Researcher: The target is a winged helix DNA-binding domain-containing protein from Acidithiobacillus.

Target sequence: MQFTLPEIDNLIHAPIRLAVMTVLNEVEWADFKWLQDITQASDGNLASHLRTLENARYIQVDKTFQGRRPQTRYAISDLGRSAYLHYLSEMDSFLTRKGNARQ

Starting minibinder: MSEKKLFKKLEKRVKKYLKKNPDLAEEVFDFADKFAKKVEKYSKNENGKKKARVIGYVIFIVLYEEKN

Predicted complex (target, then binder):
């Protein structure tokens, strides 16, 4: 099969989405308030980024309850974790190119 | 490559990048420390804090490179 050099996953190559994927790689789940505190994004901006990741199936959205209160929580999917780790492996090449370009 | 080795390799690459871009180092370290502390606050995981610090470096560098 043919290889493709080097491709940055633009679904992850955005500061807020990269931060979200990083958090969800470390925990079983996170709620919206948690992700908002970490990313410092506005409600609409974060919701839009989470929808983008959900549409790509990189994250899963679970609607559940904490006691009697409805709770939405987010988790990384197997596909999302694989994409995230692949993105990090490609970042080595990205940083090499940018470092060298300044010479 | 294991996740652990991947993060170690990435951290080494970030350090090489910062040696070639020393003007950025303080800002990258400051941002990464704040990001890692926020992740640790919720994860309660020291290994997770270390990994988040490396990603904090990457996040800042990506922002810098997209502006320049």
């Amino acid at each position: 099969m043919q290889f493709t050099l080097p491709e940055i996953d633009n679904l992850i190559h955005a500061p807020i989405r990269l931060a979200v994927m990083t958090v969800l790689n470390e925990v079983e789940w996170a709620d919206f308030k948690w992700l908002q505190d970490i990313t410092q994004a506005s409600d609409g901006n974060l919701a839009s980024h989470l929808r983008t990741l959900e549409n790509a199936r990189y994250i899963q959205v679970d609607k559940t309850f904490q006691g009697r209160r409805p709770q939405t929580r987010y988790a990384i999917s197997d596909l999302g974790r694989s994409a995230y780790l692949h993105y990090l492996s490609e970042m080595d090449s990205f940083l090499t190119r940018k470092g060298n370009a300044r010479q | 490559m294991s996740e652990k080795k991947l993060f170690k390799k990435l951290e080494k690459r970030v350090k090489k990048y910062l040696k070639k871009n020393p003007d950025l180092a303080e800002e990258v370290f400051d941002f990464a420390d704040k990001f890692a502390k926020k992740v640790e606050k919720y994860s309660k995981n020291e290994n997770g804090k270390k990994k988040a610090r490396v990603i904090g470096y990457v996040i800042f560098i990506v922002l810098y490179e997209e502006k320049n």

Modeller: All structures and effects here are computed, with none measured by experiment.

Researcher: What is the net effect on binding of mutating the binder with Y42D and V62A?

Modeller: A large predicted loss. In the starting design, Y42 on helix 2 lies against the target's W34, D37 and I38 and hydrogen-bonds to D37, while V62 on helix 3 meets the target's H13 and M91. The variant cannot be placed reliably, so its contacts are unknown. Plausibly, it suffers from shedding nonpolar surface at both sites and bringing a negative charge near D37.

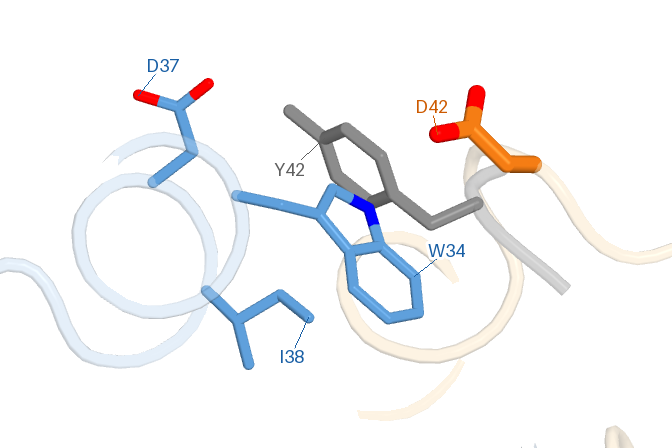
Y42D by target W34, D37 and I38, with the old side chain gray, the new one orange and target residues blue. Only one of the repeated predictions is pictured each time, with dashes for its possible hydrogen bonds; some don't hold up in repeat predictions, and the text doesn't count them.

Researcher: Would Y17F, K38R and V62I make the binder better?

Modeller: Probably, yes, and this becomes the working design. On helix 1, F17 keeps the tyrosine's contacts with target K98 and G99 and adds R102. R38 moves its backbone hydrogen bond from target D37 to I38 and also reaches Q40. I62 stays against target H13, trading M91 for P15. These conservative changes may refine the fit, but their shares cannot be separated.

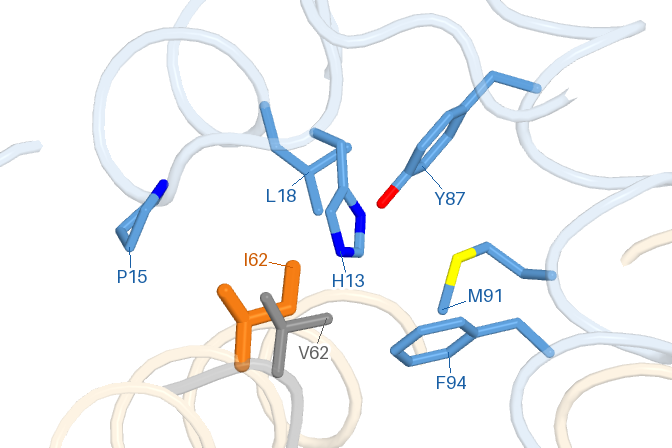
V62I among target H13, P15, M91 and their neighbours.

Researcher: Suppose I introduce L10W, I61Y and E65Q. What happens to binding?

Modeller: Predicted binding drops sharply. L10 on helix 1 touches target M91; tryptophan adds D92, L95 and a hydrogen bond to the L88 backbone. Y61 meets target L95 as isoleucine did, and Q65 reduces a salt bridge with target K98 to a hydrogen bond. The binder shifts, pulling F17 off target K98 and G99 and breaking Y42's hydrogen bond to D37. The bigger rings may gain local contacts at the expense of the overall fit.

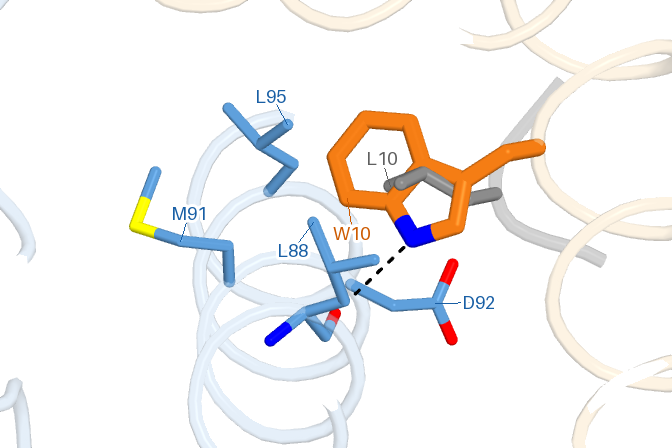
L10W beside target L88, M91, D92 and L95.

Researcher: Is the R38E and L63M variant likely to gain or lose affinity?

Modeller: It is expected to lose affinity. E38 still touches target I38 but gives up arginine's backbone hydrogen bond and its reach to Q40. The binder's nearby K41 also loses its salt bridge to target D37. M63 rests on target P15 just as leucine did, so I suspect the charge reversal, which puts an acid close to another acid.

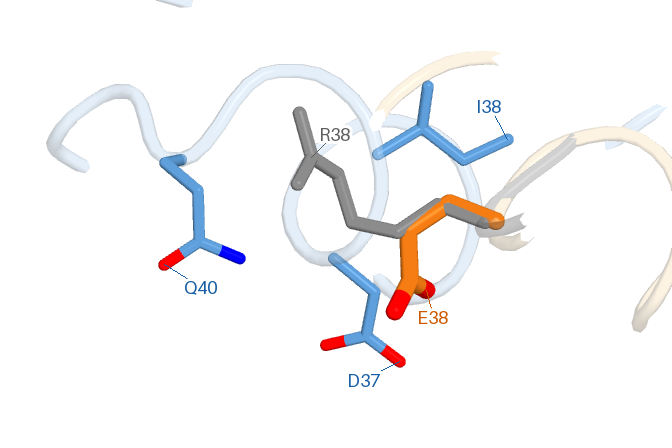
R38E near target D37, I38 and Q40.

Researcher: What is the net effect of I55V with Y64V?

Modeller: A net gain in predicted binding, making this the working design. Both sit on helix 3. V55 meets the same target residues as isoleucine, L18, T22 and L88. Y64 only grazed target R102, and valine has no lasting contact. The binder's F35 picks up target T22, but the contacts give no clear explanation for the gain.

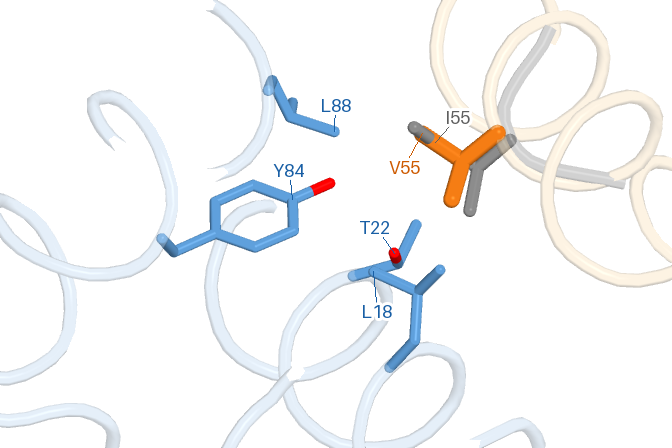
I55V against target L18, T22, Y84 and L88.

Researcher: Would R13Y, F17D and F35L improve it?

Modeller: Probably not; it looks far worse. R13 on helix 1 lies along target D92, L95 and T96, with a salt bridge to D92 and a hydrogen bond to T96. Tyrosine keeps only L95. F35 on helix 2 covers target A19, T22 and I38, whereas leucine just brushes I38. D17 forms salt bridges with target K98 and R102, but the binder shifts, and those charge pairs apparently cannot make up for the lost packing and bonds.

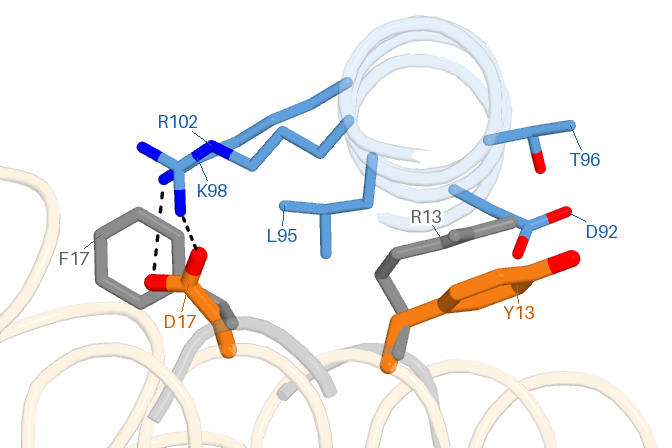
R13Y and F17D near target D92, L95, T96, K98 and R102, with the old binder laid onto the new pose.

Researcher: If I introduce L24Q and V39F, what happens to binding?

Modeller: It decreases in the prediction. Both are marginal contacts on helix 2. Q24 loses leucine's faint touch on target R102. V39 skims target V23 and I38, while phenylalanine presses against V23 and E26. Elsewhere, binder F17, F35 and V55 lose target R102, T22 and L88 respectively. The added ring may be prying established contacts apart.

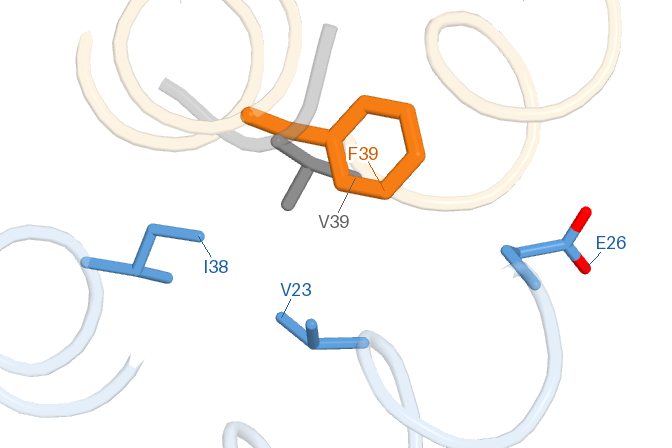
V39F beside target V23, E26 and I38.

Researcher: Should V55I with E65D gain or lose affinity?

Modeller: Likely neither; predicted affinity holds, and the working design stays. I55 touches target L18, T22 and L88 as valine does. E65 on helix 3 pairs with both target K98 and R102, and the shorter aspartate keeps only K98. Unless the two effects cancel, position 55 accepts either branched side chain and the second salt bridge is dispensable.

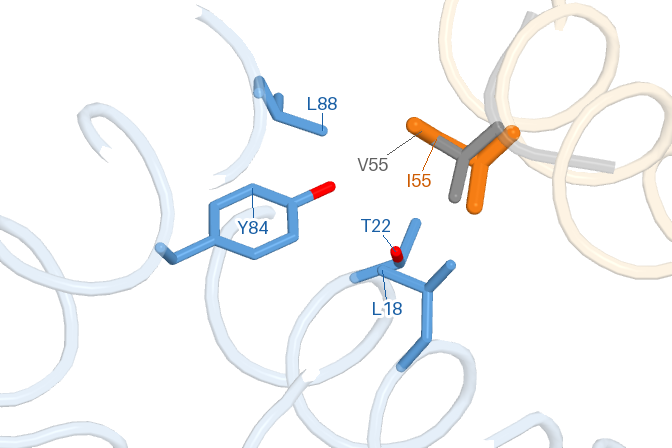
V55I against target L18, T22, Y84 and L88.

Researcher: What is the net effect of L24D, I62Y and E65D?

Modeller: A net loss in modelled binding. D24 turns a faint contact with target R102 into a salt bridge. Y62 keeps target H13 but leaves P15, extending to M91, F94 and K98. D65 now has no stable partner, and binder L10, F17 and V55 lose target M91, K98 and L88 respectively. Since D65 reached K98 in the previous variant, the tyrosine may be crowding it out.

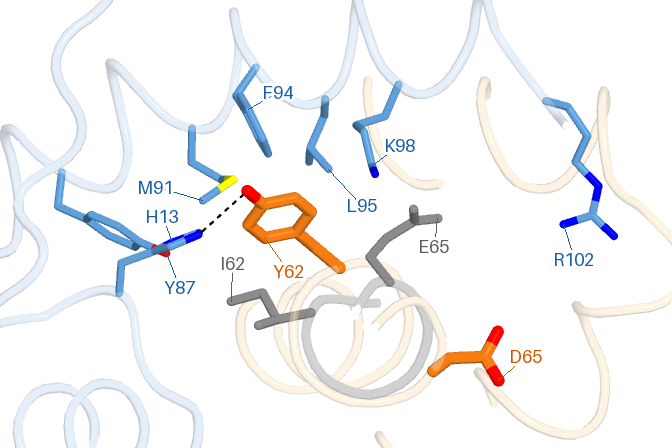
I62Y and E65D near target H13, M91, F94, K98 and R102.

Researcher: Would K51R, E65D and E66Q make it better?

Modeller: The prediction says yes, so this is the new working design. All three lie on helix 3. R51 preserves lysine's salt bridge to target E26, and D65 pairs with target K98 while letting go of R102. E66 lay against target P15; glutamine only brushes it and H13. The binder's E3 loses a hydrogen bond to target N25 but also escapes the like charge of E26, which may help. E65D appeared earlier without a gain, hinting at the other mutations, though neither is tested alone.

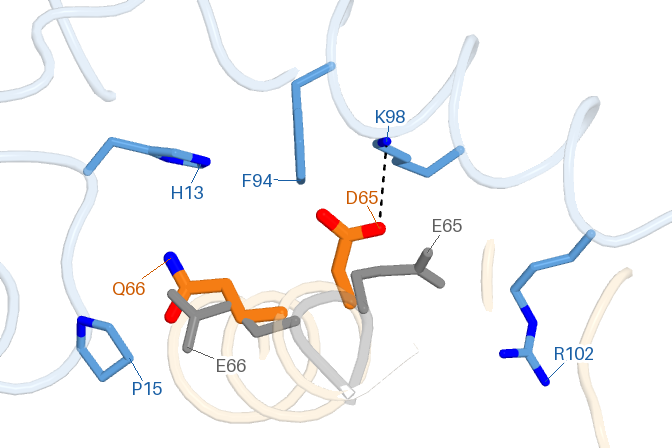
E65D and E66Q near target H13, P15, F94, K98 and R102.

Researcher: Say I add L6F, L10W and K41R. What happens to binding?

Modeller: It is predicted to fall steeply. L6 on helix 1 nestles against target L85, L88 and S89, but phenylalanine only grazes L85. W10 again hydrogen-bonds to the target's L88 backbone and spreads over M91, D92 and L95, while binder F17 loses L95 and R102. R41 retains the salt bridge to target D37. Both variants with W10 fare badly, suggesting that this face of helix 1 has little room for extra bulk.

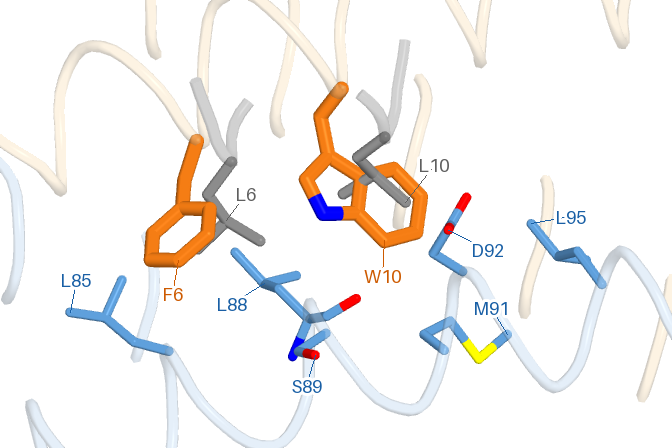
L10W and L6F along target L85, L88, S89, M91, D92 and L95.

Researcher: Are S43A and V54T likely to raise or lower affinity?

Modeller: Neither; computed affinity is about the same, so they are not kept. Position 43 on helix 2 skims target E26 and V27 as either serine or alanine, and position 54 on helix 3 has no persistent target contact either way. Small changes outside the main contacts seem tolerated.

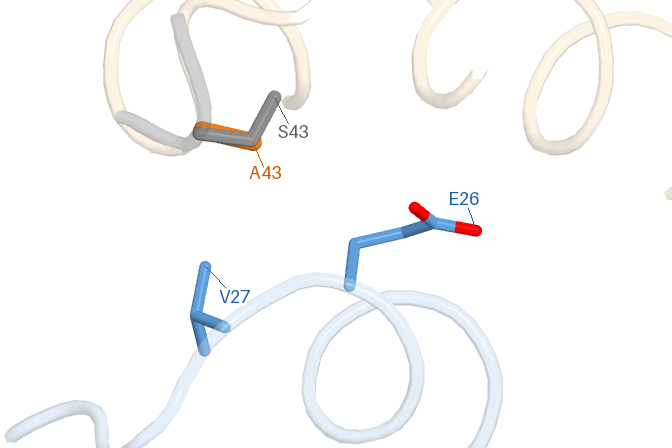
S43A near target E26 and V27.

Researcher: What is the net effect of F17L with R51N?

Modeller: A predicted loss. F17 spans target L95, K98, G99 and R102, whereas leucine makes only light contact with the first three. N51 replaces the salt bridge to target E26 with a hydrogen bond, and binder E3 is again close to that acid. Binder D23 also loses a salt bridge to target R102. Both the broad ring and the positive charge may matter.

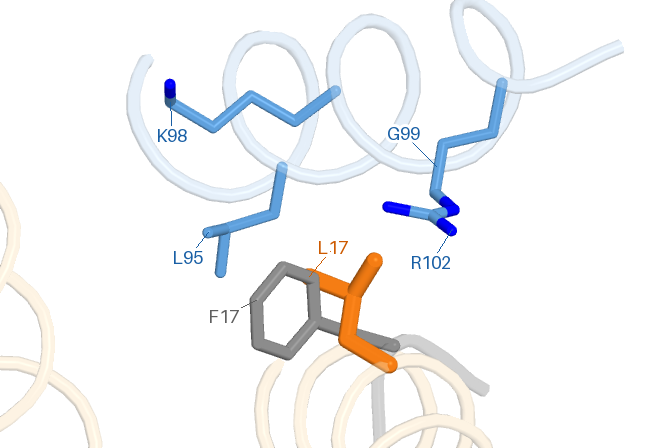
F17L beside target L95, K98, G99 and R102.

Researcher: Would R13N, F35M and G48K be an improvement?

Modeller: Probably not; the prediction is much worse. N13 hydrogen-bonds to target D92 and T96 but lacks arginine's salt bridge and its contact with L95. M35 keeps target A19 and T22 and loses I38. On helix 3, K48 reaches target E26 and hydrogen-bonds to its backbone, where glycine hardly made contact. Binder K9 gains a salt bridge to target D92, yet F17 slips off G99 and R102. The new polar contacts seem a poor trade for the lost packing.

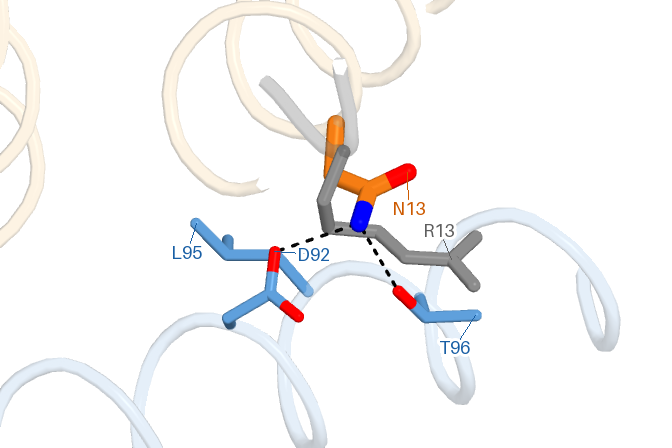
R13N beside target D92, L95 and T96.

Researcher: What happens to binding if I introduce R51L and V64T?

Modeller: Modelled binding decreases greatly. L51 still touches target E26 but cannot form a salt bridge, and binder V55 loses target L88. T64 gives up only a glancing contact with target R102. I suspect position 51, because a greasy side chain offers a carboxylate no partner, and the other variant that removes this charge also declines.

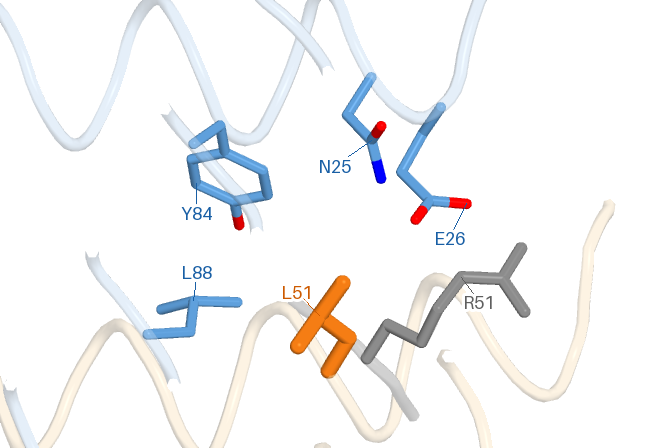
R51L near target N25, E26, Y84 and L88.

Researcher: Is the V14F, A52H and I62L variant likely to gain or lose affinity?

Modeller: It is expected to lose a great deal. F14 on helix 1 grazes target L95 no more than valine did. On helix 3, A52 skims target T22, while histidine leans on E26. L62 keeps target H13 and P15 and adds A14. Meanwhile, binder F17 loses target L95 and R102. The larger side chains at 14 and 52 may disturb how the helices sit, though the contacts do not single out a cause.

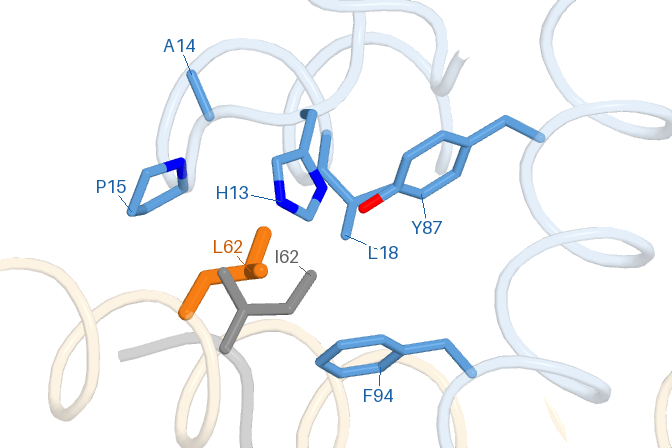
I62L among target H13, A14, P15 and their neighbours.

Researcher: What is the net effect of N21F, L63I and N68E?

Modeller: No clear predicted effect, so the working design stands. In the loop after helix 1, F21 still touches target R102 but cannot make asparagine's hydrogen bond. I63 rests on target P15 like leucine, and the terminal E68 loses a faint contact with R102. Binder F17, D23 and L24 also let go of R102, suggesting that this arginine is a minor anchor.

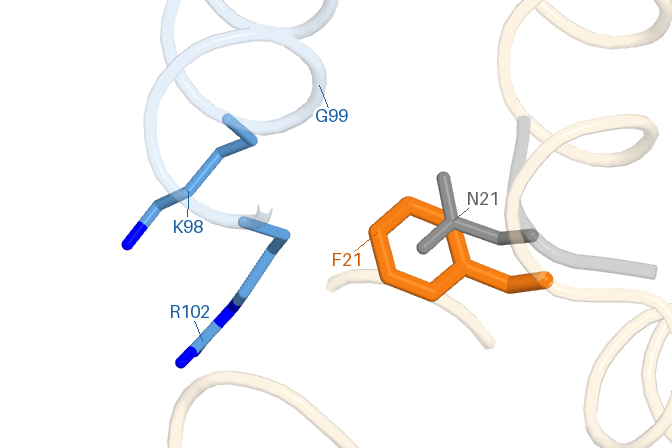
N21F near target K98, G99 and R102.

Researcher: Which design is best overall, and what does this target want from a binder?

Modeller: The best carries Y17F, K38R, K51R, I55V, V62I, Y64V, E65D and E66Q. It is predicted to bind far better than the start, with a confidently modelled interface.

Final sequence: MSEKKLFKKLEKRVKKFLKKNPDLAEEVFDFADKFAKRVEKYSKNENGKKRARVVGYVIFIILVDQKN

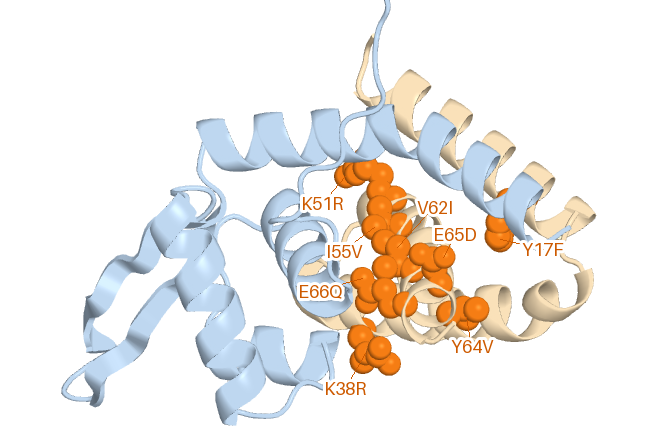
The final complex, with the target pale blue, the binder pale orange and side chains that differ from the start as orange spheres.

The predictions favor medium-sized aliphatic side chains in the core: binder L6 and L10 against target L88, valine or isoleucine at 55 against L18 and T22, and I59, I62 and leucine or isoleucine at 63 around P15. They favor aromatic rings at three sites: F17 over target L95 to G99, F35 over A19, T22 and I38, and Y42 against W34, D37 and I38.

Around that core, they favor complementary charges: binder R13 for target D92, R38 and K41 near D37, R51 for E26, and an acid at 65 for K98.

They disfavor acids at binder positions 38 and 42, losing the positive charge at 13 or 51, replacing the rings at 17 and 35 with nonaromatic side chains, and adding rings at 6, 10, 39 or 62. Every variant combines mutations, so these preferences are inferences, but new contacts repeatedly fail to pay off when established packing is lost.